Nanobody variants against BamC

The target was outer membrane protein assembly factor BamC from Kangiella koreensis.

Target sequence: CSWFSAKDGTEDIDDRYMKSQQDLELQVPPNVKQIEVQDRYRVPEGVIITNRNAKGKALSLDPPQLLLVGGDGVREDSEQSHPTVWVRHQDTPFMNYVSRFMMQKNIPVISSTEKQISSDWISDEDEDIFSQYIGSYNLDGQRHKVTLEIIGQNANEVAVQARNTQSQRLVDDKWVTMNTSKTVASQFLNAFLGFYDTERTKEARERILEEGTINVSLGTNSQGQIALIAERDLIAIWEHLPSVLEDLNLSVSDRDQSAGIYYFNVKEPETGFWAWLWGNDETNAKVDMEPGDYQIHLAATTYGVSMTFKDEEGNLLDSNLVTKIYPEFAASFKSRGK

Starting nanobody, numbered sequentially rather than by an antibody scheme: QVQLVESGGGLVQAGGSLRLSCAASGFTFSNYIMAWFRRAPGKEREFVAAISRRGQTTFYTDSVKGRFTISRDHAKNTVSLQMNSLRPEDTAVYYCAADSYGYTFNTPSRYDYWGQGTRVTVSA

In silico complex, binder last:
Amino acid sequence: CSWFSAKDGTEDIDDRYMKSQQDLELQVPPNVKQIEVQDRYRVPEGVIITNRNAKGKALSLDPPQLLLVGGDGVREDSEQSHPTVWVRHQDTPFMNYVSRFMMQKNIPVISSTEKQISSDWISDEDEDIFSQYIGSYNLDGQRHKVTLEIIGQNANEVAVQARNTQSQRLVDDKWVTMNTSKTVASQFLNAFLGFYDTERTKEARERILEEGTINVSLGTNSQGQIALIAERDLIAIWEHLPSVLEDLNLSVSDRDQSAGIYYFNVKEPETGFWAWLWGNDETNAKVDMEPGDYQIHLAATTYGVSMTFKDEEGNLLDSNLVTKIYPEFAASFKSRGK
Amino acid sequence: QVQLVESGGGLVQAGGSLRLSCAASGFTFSNYIMAWFRRAPGKEREFVAAISRRGQTTFYTDSVKGRFTISRDHAKNTVSLQMNSLRPEDTAVYYCAADSYGYTFNTPSRYDYWGQGTRVTVSA
């Protein structure tokens, strides 16, 4: 049946039966431990990854395990020839999340159906931003094609399988075929599962938040200083601002409600292909600001609330910078009222 | 201020081609997923095509797959829609849209910024 033929019948069969060259190419996956509010995401196949949005997966160091899954609505299907998990899901078409993952990660897509999405080559060879190595894996000089497929479904669960369908490495400026691997497929599947968990968590949080569109415009505060102007009451903006900062991957470091001040941090960016795939770079700030500490001063106005941005020392940020970051803040606020 | 300005619409015979363009300004273009939507007279806006922040990932509605191609140019801050083999049912006002979060890229209400639209009319 088609489920078993998803094992990449021509290439995988040869690899499984014949002596594999993967022994020469196999490396211990990056051992990345990032301490954050959520130290819960783990990479199957022996790579330890911490991700504030993933939970419950066990860690394995050596040799790599194919998949490690936790109890938070994800369970492994170890009887499949390719990495497969059952994911708790019951409300929307599951493939919408796979499509969103591909879009968010800028993963090139060759084909897409209601049950399957196949990538083109995934590498950082065309992207200067992803030339940096992060963690213990070095992916410079490799590229892979991966397929995510729904292979089963019941009332409350969807089985999603990943296959590494083609792999190449760069030798003397030429791409040379290498054996595909369950390790690459599992790493890809776990990256998707981390994304899925993050999106479901955001969706659950949004259902709790107050309704109503929050329109933000660029303007000035009562002192004539450049500011973002929100058309809502001060309490509503105060309560939404942490979520807006989180959407933009900015960390609230402190707050003083009597003064109307939020303090936040812009962290040093994380780069590299596996950081990007595992979502570590998704924690990079989504605004073009220098790393450091900043302040947002809220004040009630006749027309709503002014939000004035200041640096760590309390100096007003340059108007060009505020104008540049304004669209991302406005977009996050607007999504809060939907 | 954020602006999306579409151009390239017009009247064309069935089987013909048009290339739509959308010039973006006032935001960091590379942080946004870009999309084209369309609205036929008397109908709601429908998704046509979307392209990822770096241009490597595209999605199309089924009725335009193989005929339309979305692309983006980061040097010029433009997104384009090449429309080939046009049919009368492609007649609509076409809108350029931008979304920083990429939640449901085929849902109009999730897009942050919109252009004013450019009219495409395909005659039989």
């Amino acid at each position: 049946c088609s489920w078993f033929s998803a094992k990449d019948g021509t290439e995988d069969i040869d690899d499984r039966y014949m002596k594999s060259q993967q022994d020469l190419e196999l490396q211990v996956p990056p051992n990345v431990k990032q301490i954050e509010v959520q130290d819960r995401y783990r990479v199957p196949e022996g790579v330890i990854i911490t991700n504030r949005n993933a939970k419950g997966k066990a860690l394995s160091l050596d040799p790599p395990q194919l998949l490690l899954v936790g109890g938070d609505g994800v369970r492994e299907d170890s009887e499949q020839s390719h990495p497969t998990v059952w994911v708790r899901h019951q409300d929307t078409p599951f493939m919408n999340y796979v499509s969103r993952f591909m879009m968010q990660k800028n993963i090139p897509v060759i084909s897409s159906t209601e049950k399957q999405i196949s990538s083109d080559w995934i590498s950082d060879e065309d992207e200067d931003i992803f030339s940096q190595y992060i963690g213990s894996y070095n992916l410079d000089g490799q590229r892979h094609k991966v397929t995510l497929e729904i292979i089963g479904q019941n009332a409350n669960e969807v089985a999603v399988q990943a296959r590494n369908t083609q792999s190449q490495r760069l030798v003397d400026d030429k791409w040379v075929t290498m054996n595909t691997s369950k390790t690459v497929a599992s790493q890809f599947l776990n990256a998707f599962l981390g994304f899925y968990d993050t999106e479901r968590t955001k969706e659950a949080r949004e259902r709790i938040l107050e309704e109503g569109t929050i329109n933000v415009s660029l303007g000035t505060n009562s002192q004539g200083q450049i500011a973002l102007i929100a058309e809502r009451d001060l309490i509503a903006i105060w309560e939404h601002l942490p979520s807006v900062l989180e959407d933009l991957n900015l960390s609230v470091s402190d707050r003083d409600q009597s003064a109307g001040i939020y303090y936040f941090n812009v962290k040093e960016p994380e780069t590299g292909f596996w950081a990007w795939l595992w979502g570590n770079d998704e924690t990079n700030a989504k605004v073009d600001m220098e790393p450091g500490d900043y302040q947002i001063h809220l004040a009630a106005t006749t027309y709503g609330v002014s939000m004035t941005f200041k640096d760590e020392e309390g100096n007003l940020l340059d108007s060009n910078l505020v104008t540049k970051i304004y669209p991302e803040f406005a977009a996050s606020f607007k999504s809060r009222g939907k | 201020q954020v602006q999306l300005v579409e151009s390239g619409g017009g009247l064309v015979q069935a089987g013909g081609s048009l290339r739509l363009s959308c010039a973006a300004s006032g935001f960091t273009f590379s942080n946004y997923i870009m999309a084209w939507f369309r609205r036929a007279p008397g109908k709601e806006r429908e998704f046509v095509a979307a392209i990822s922040r770096r241009g490597q990932t595209t999605f199309y509605t089924d009725s335009v797959k193989g005929r339309f191609t979305i692309s983006r140019d980061h040097a010029k801050n433009t997104v384009s829609l090449q429309m080939n083999s046009l049919r009368p049912e492609d007649t609509a006002v076409y809108y350029c849209a931008a979304d920083s979060y990429g939640y449901t890229f085929n849902t109009p209400s999730r897009y942050d910024y919109w252009g004013q639209g450019t009219r495409v009319t395909v005659s039989a």

All structures and effects on binding were computed, and none was tested by experiment.

The first round made the edit Ser52→Thr in the binder's CDR2, where serine lay against target Met103 and hydrogen-bonded to target Asn106. Predicted affinity decreased, and the starting design remained the baseline. The variant could not be placed reliably on BamC, so the cause was uncertain, though the site may have lacked room for threonine's extra methyl group.

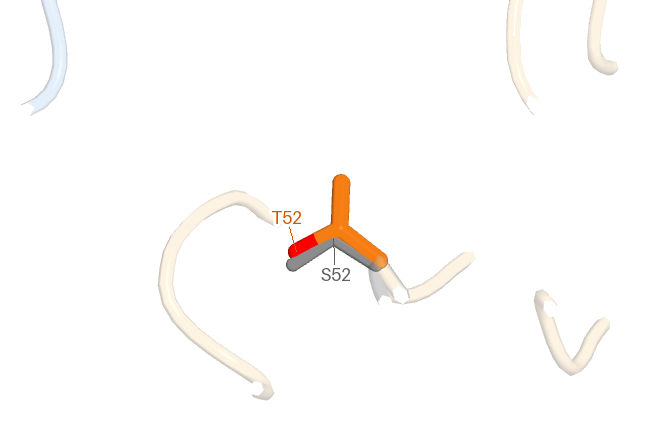
Ser52→Thr is shown with the old side chain gray and the new one orange; target residues, blue in other close-ups, are too distant to appear. Here and below, any dashes link polar atoms that lie close in one sampled model; the text counts only contacts that most of the models share.

The next edit was Tyr103→Trp in CDR3. The tyrosine rested on target Glu199, and its backbone hydrogen-bonded to target Arg100. The swap was predicted to be harmful and was dropped. No dependable binding arrangement emerged, perhaps because the larger indole ring fitted poorly against the target's helices.

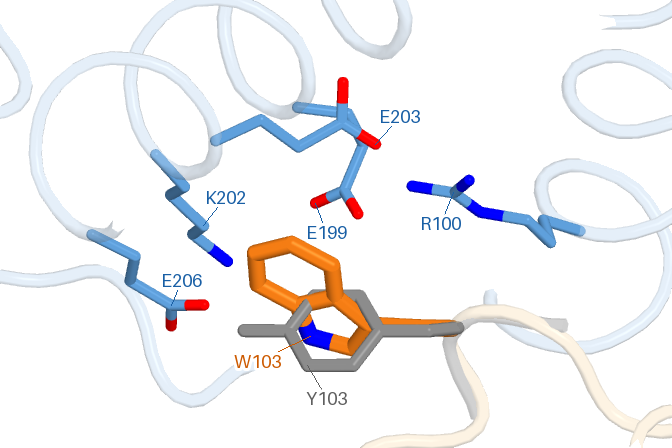
Tyr103→Trp is shown with target Arg100, Glu199, Lys202, Glu203 and Glu206.

Round three tested Asn106→Glu in the binder's CDR3, at a residue with no stable target contact. This variant was predicted to bind far more tightly and became the baseline. The glutamate formed a salt bridge with Arg100 on a target helix, and this charge pairing probably explained the gain. Binder Tyr103 also acquired a hydrogen bond to target Lys202, although it and binder Tyr101 each lost a backbone hydrogen bond.

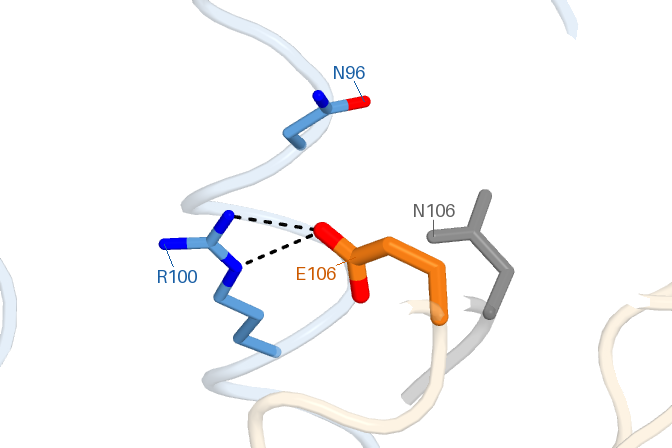
Binder Asn106→Glu is shown with target Asn96 and Arg100.

Arg53→Tyr + Arg54→Ser followed in CDR2. Arg53 had hydrogen-bonded to the backbone of target Gln104, while Arg54 lay against target Asn106 and bonded to it through its own backbone. The result was a much poorer predicted binder and was set aside. The model found no convincing placement for it, leaving both the cause and each edit's share unresolved.

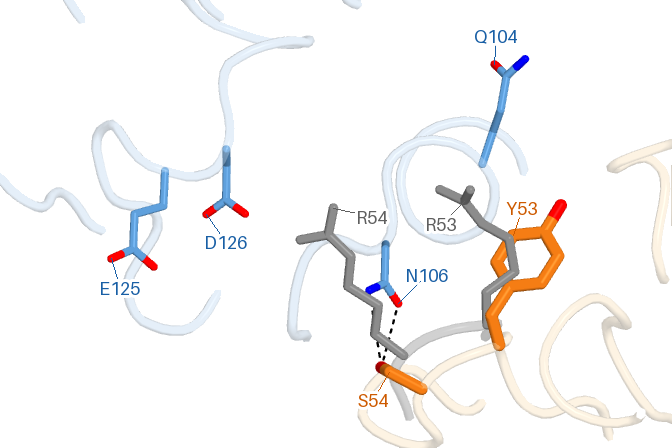
Arg53→Tyr + Arg54→Ser is shown with target Gln104, Asn106, Glu125 and Asp126.

Round five combined Phe59→Gly + Tyr103→Phe. In CDR2, Phe59 had covered target Ser99, Met102, Met103 and Ile117. Tyr103 had nestled among target Arg100, Met103, Gln104, Phe195 and Glu199, hydrogen-bonding to Glu199 and Lys202. Predicted affinity fell sharply, and neither edit was kept. The nanobody docked differently, with Gly59 only grazing the target and Phe103 lying against target Tyr41, Glu199 and Lys202. Losing either the ring over a largely hydrophobic patch or the hydrogen-bonding hydroxyl could have been responsible.

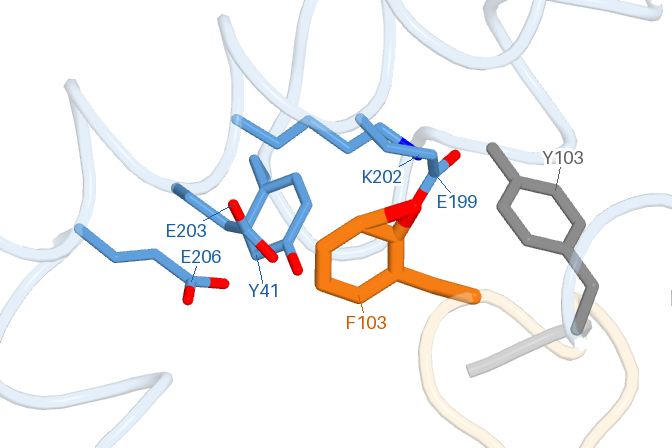
Tyr103→Phe is shown with target Tyr41, Glu199, Lys202, Glu203 and Glu206.

Arg53→Trp + Thr104→Tyr replaced the arginine bonded to the backbone of target Gln104 and a CDR3 threonine that brushed target Arg100 and Glu199. The pair was predicted to be harmless but no help, so the baseline stood. Trp53 leaned on target Gln104, while Tyr104 met target Arg100 and hydrogen-bonded to Glu203. The binder shifted, and losses elsewhere, including the bond from its Tyr103 to target Lys202, may have offset these gains.

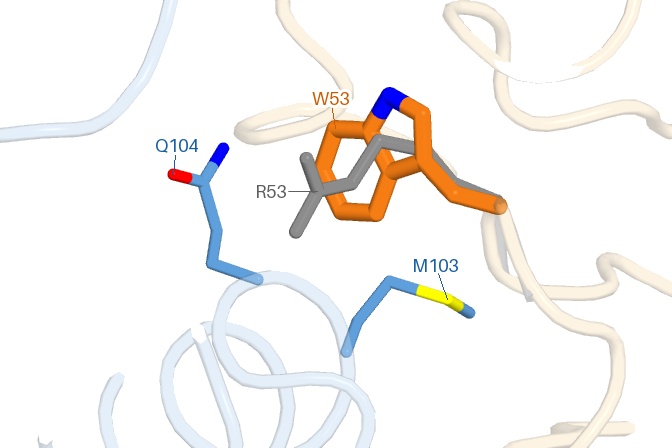
Arg53→Trp is shown with target Met103 and Gln104.

In round seven, Arg53→Glu + Arg54→Glu reversed the charges of the residues contacting target Gln104 and Asn106. By the model, this design was slightly more likely to bind, and both edits were carried forward. Each glutamate only skimmed target Asn106, but the nanobody moved and its framework Lys65 gained a hydrogen bond to the backbone of target Ser112. The small benefit may have come from repositioning or altered charge, and could not be assigned to either edit.

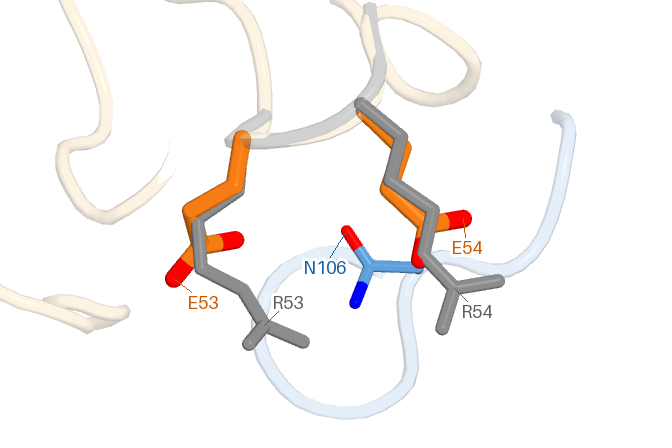
Arg53→Glu + Arg54→Glu is shown with target Asn106.

Glu54→Ile then replaced one of those glutamates at the edge of target Asn106. Predicted affinity was essentially unchanged, and Glu54 stayed. Isoleucine settled against that asparagine, and CDR3 gained contacts with target Lys7 but lost its hydrogen bond to target Lys202. Closer nonpolar contact with a polar amide apparently offered little net advantage.

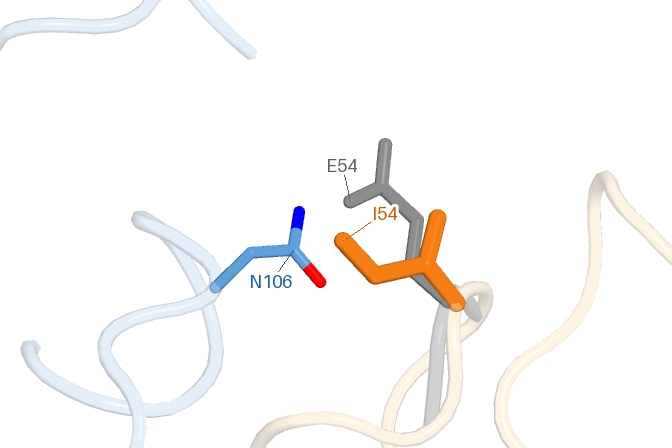
Glu54→Ile is shown with target Asn106.

Round nine made Ser109→Tyr at a CDR3 position with no persistent target contact. The edit was predicted to be very harmful and was discarded. Tyrosine found no steady partner either, so local contacts did not explain the result. The effect may have been indirect: the nanobody shifted, breaking the salt bridge from its Arg110 to target Glu206 and the contact of its Thr57 with target Met102.

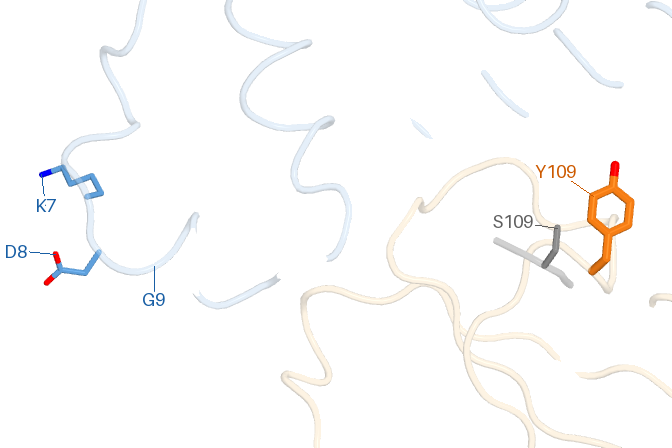
Ser109→Tyr is shown with target Lys7, Asp8 and Gly9.

Glu54→Thr again changed the glutamate that lightly touched target Asn106. Predicted affinity increased, and this variant became the baseline. With some movement of the binder, threonine both rested against the asparagine and hydrogen-bonded to it. A short polar side chain probably suited this loop amide better than glutamate or isoleucine had. Serine had been tried here only alongside Arg53→Tyr, so its own effect was unknown.

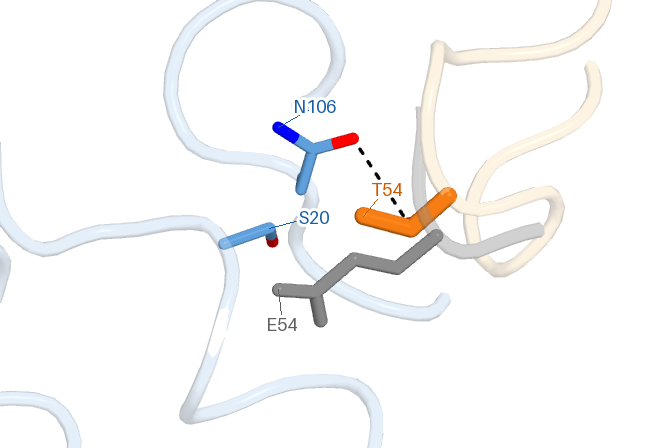
Glu54→Thr is shown with target Ser20 and Asn106.

Next came Gln56→Leu in CDR2, where glutamine made only glancing contact with the target loop from Asn106 to Val109. The variant was predicted to bind about as well as the baseline and was not adopted. Leucine reached target Ile129, while binder Thr57 lost contact with target Asn106, so gains and losses may have balanced.

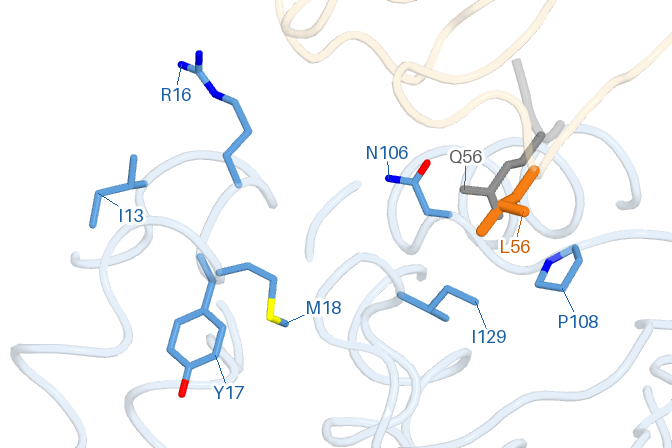
Gln56→Leu is shown with target residues including Asn106, Pro108 and Ile129.

Round twelve applied Gln56→Ile to the same loosely engaged glutamine. This too was predicted to be neutral, and the baseline was retained. Isoleucine sat against target Pro108, but binder Thr54 and Thr57 lost packing against target Asn106 and Met102, respectively. Together, the two rounds suggested that hydrophobic contact at position 56 added little overall.

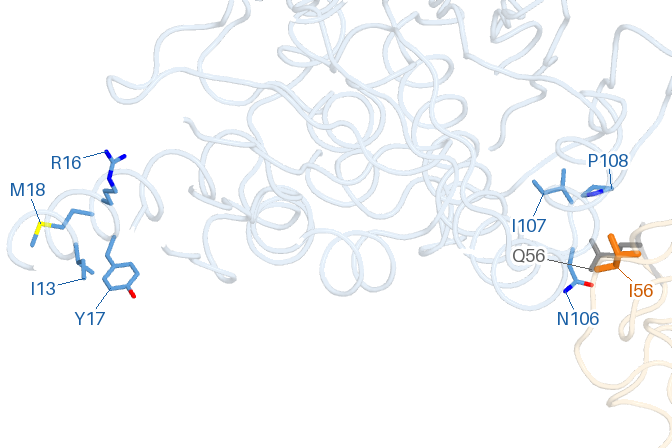
Gln56→Ile is shown with target residues including Asn106, Ile107 and Pro108.

Ile51→Val shortened a CDR2 residue that scarcely reached target Met103. The model rated binding about equally likely, and Ile51 was kept. Valine made the same marginal contact, so the missing methyl group probably mattered little to the interface.

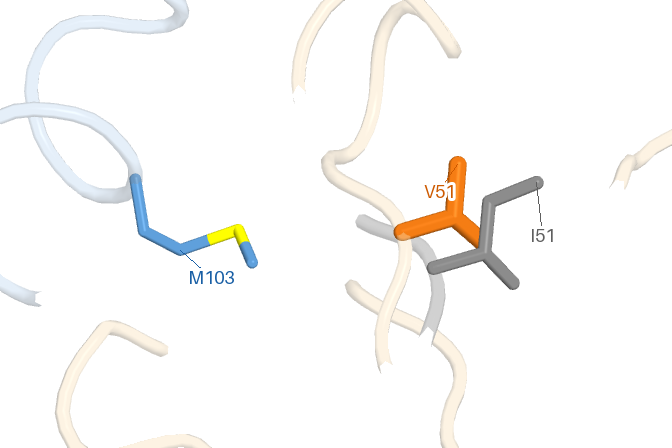
Ile51→Val is shown with target Met103.

Gly102→Ile added a branched side chain in CDR3, where glycine had just brushed target Met103. The variant was predicted to bind far more weakly and was rejected. Isoleucine made no lasting target contact, and the nanobody shifted. Its N-terminus met target Asp318 and Asn320, while its Thr57 lost packing against target Asn106 and Ile107, and its Phe59 left target Ser112. The loop may have needed glycine's small size or backbone freedom.

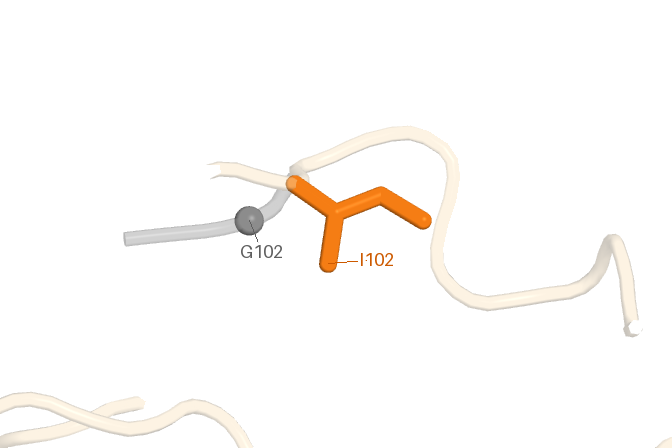
Gly102→Ile is shown, with no target residue near enough to draw.

The best design came from round ten and carried Arg53→Glu + Arg54→Thr + Asn106→Glu relative to the start. It was a far better predicted binder than the starting nanobody, with moderate confidence in the modeled interface.

Final sequence: QVQLVESGGGLVQAGGSLRLSCAASGFTFSNYIMAWFRRAPGKEREFVAAISETGQTTFYTDSVKGRFTISRDHAKNTVSLQMNSLRPEDTAVYYCAADSYGYTFETPSRYDYWGQGTRVTVSA

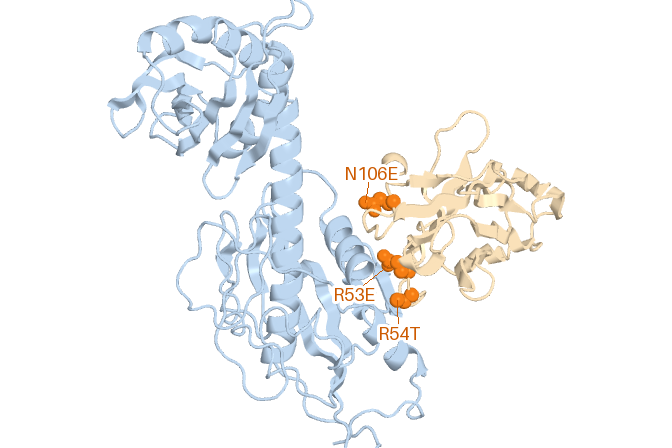
The final complex is shown with the target pale blue, the binder pale orange and the side chains that differ from the start as orange spheres.

Overall, the predictions favored an acidic side chain at binder position 106 to pair with target Arg100, the largest gain from one edit. They also favored small hydroxyl-bearing residues, binder Ser52 and Thr54, hydrogen-bonded to target Asn106. Binder Thr57 and the aromatic Phe59 and Phe105 covered the patch around target Met102 and Met103, while binder Tyr103 combined ring packing with hydrogen bonds to target Glu199 and Lys202. Support for Thr57 and Phe105 came from modeled contacts alone, and Phe59 was edited only in a pair.

The substitutions tried at binder positions 51 and 56 made little predicted difference. The model disfavored added bulk at binder Ser52, Gly102, Tyr103 and Ser109, as well as the combinations Phe59→Gly + Tyr103→Phe and Arg53→Tyr + Arg54→Ser.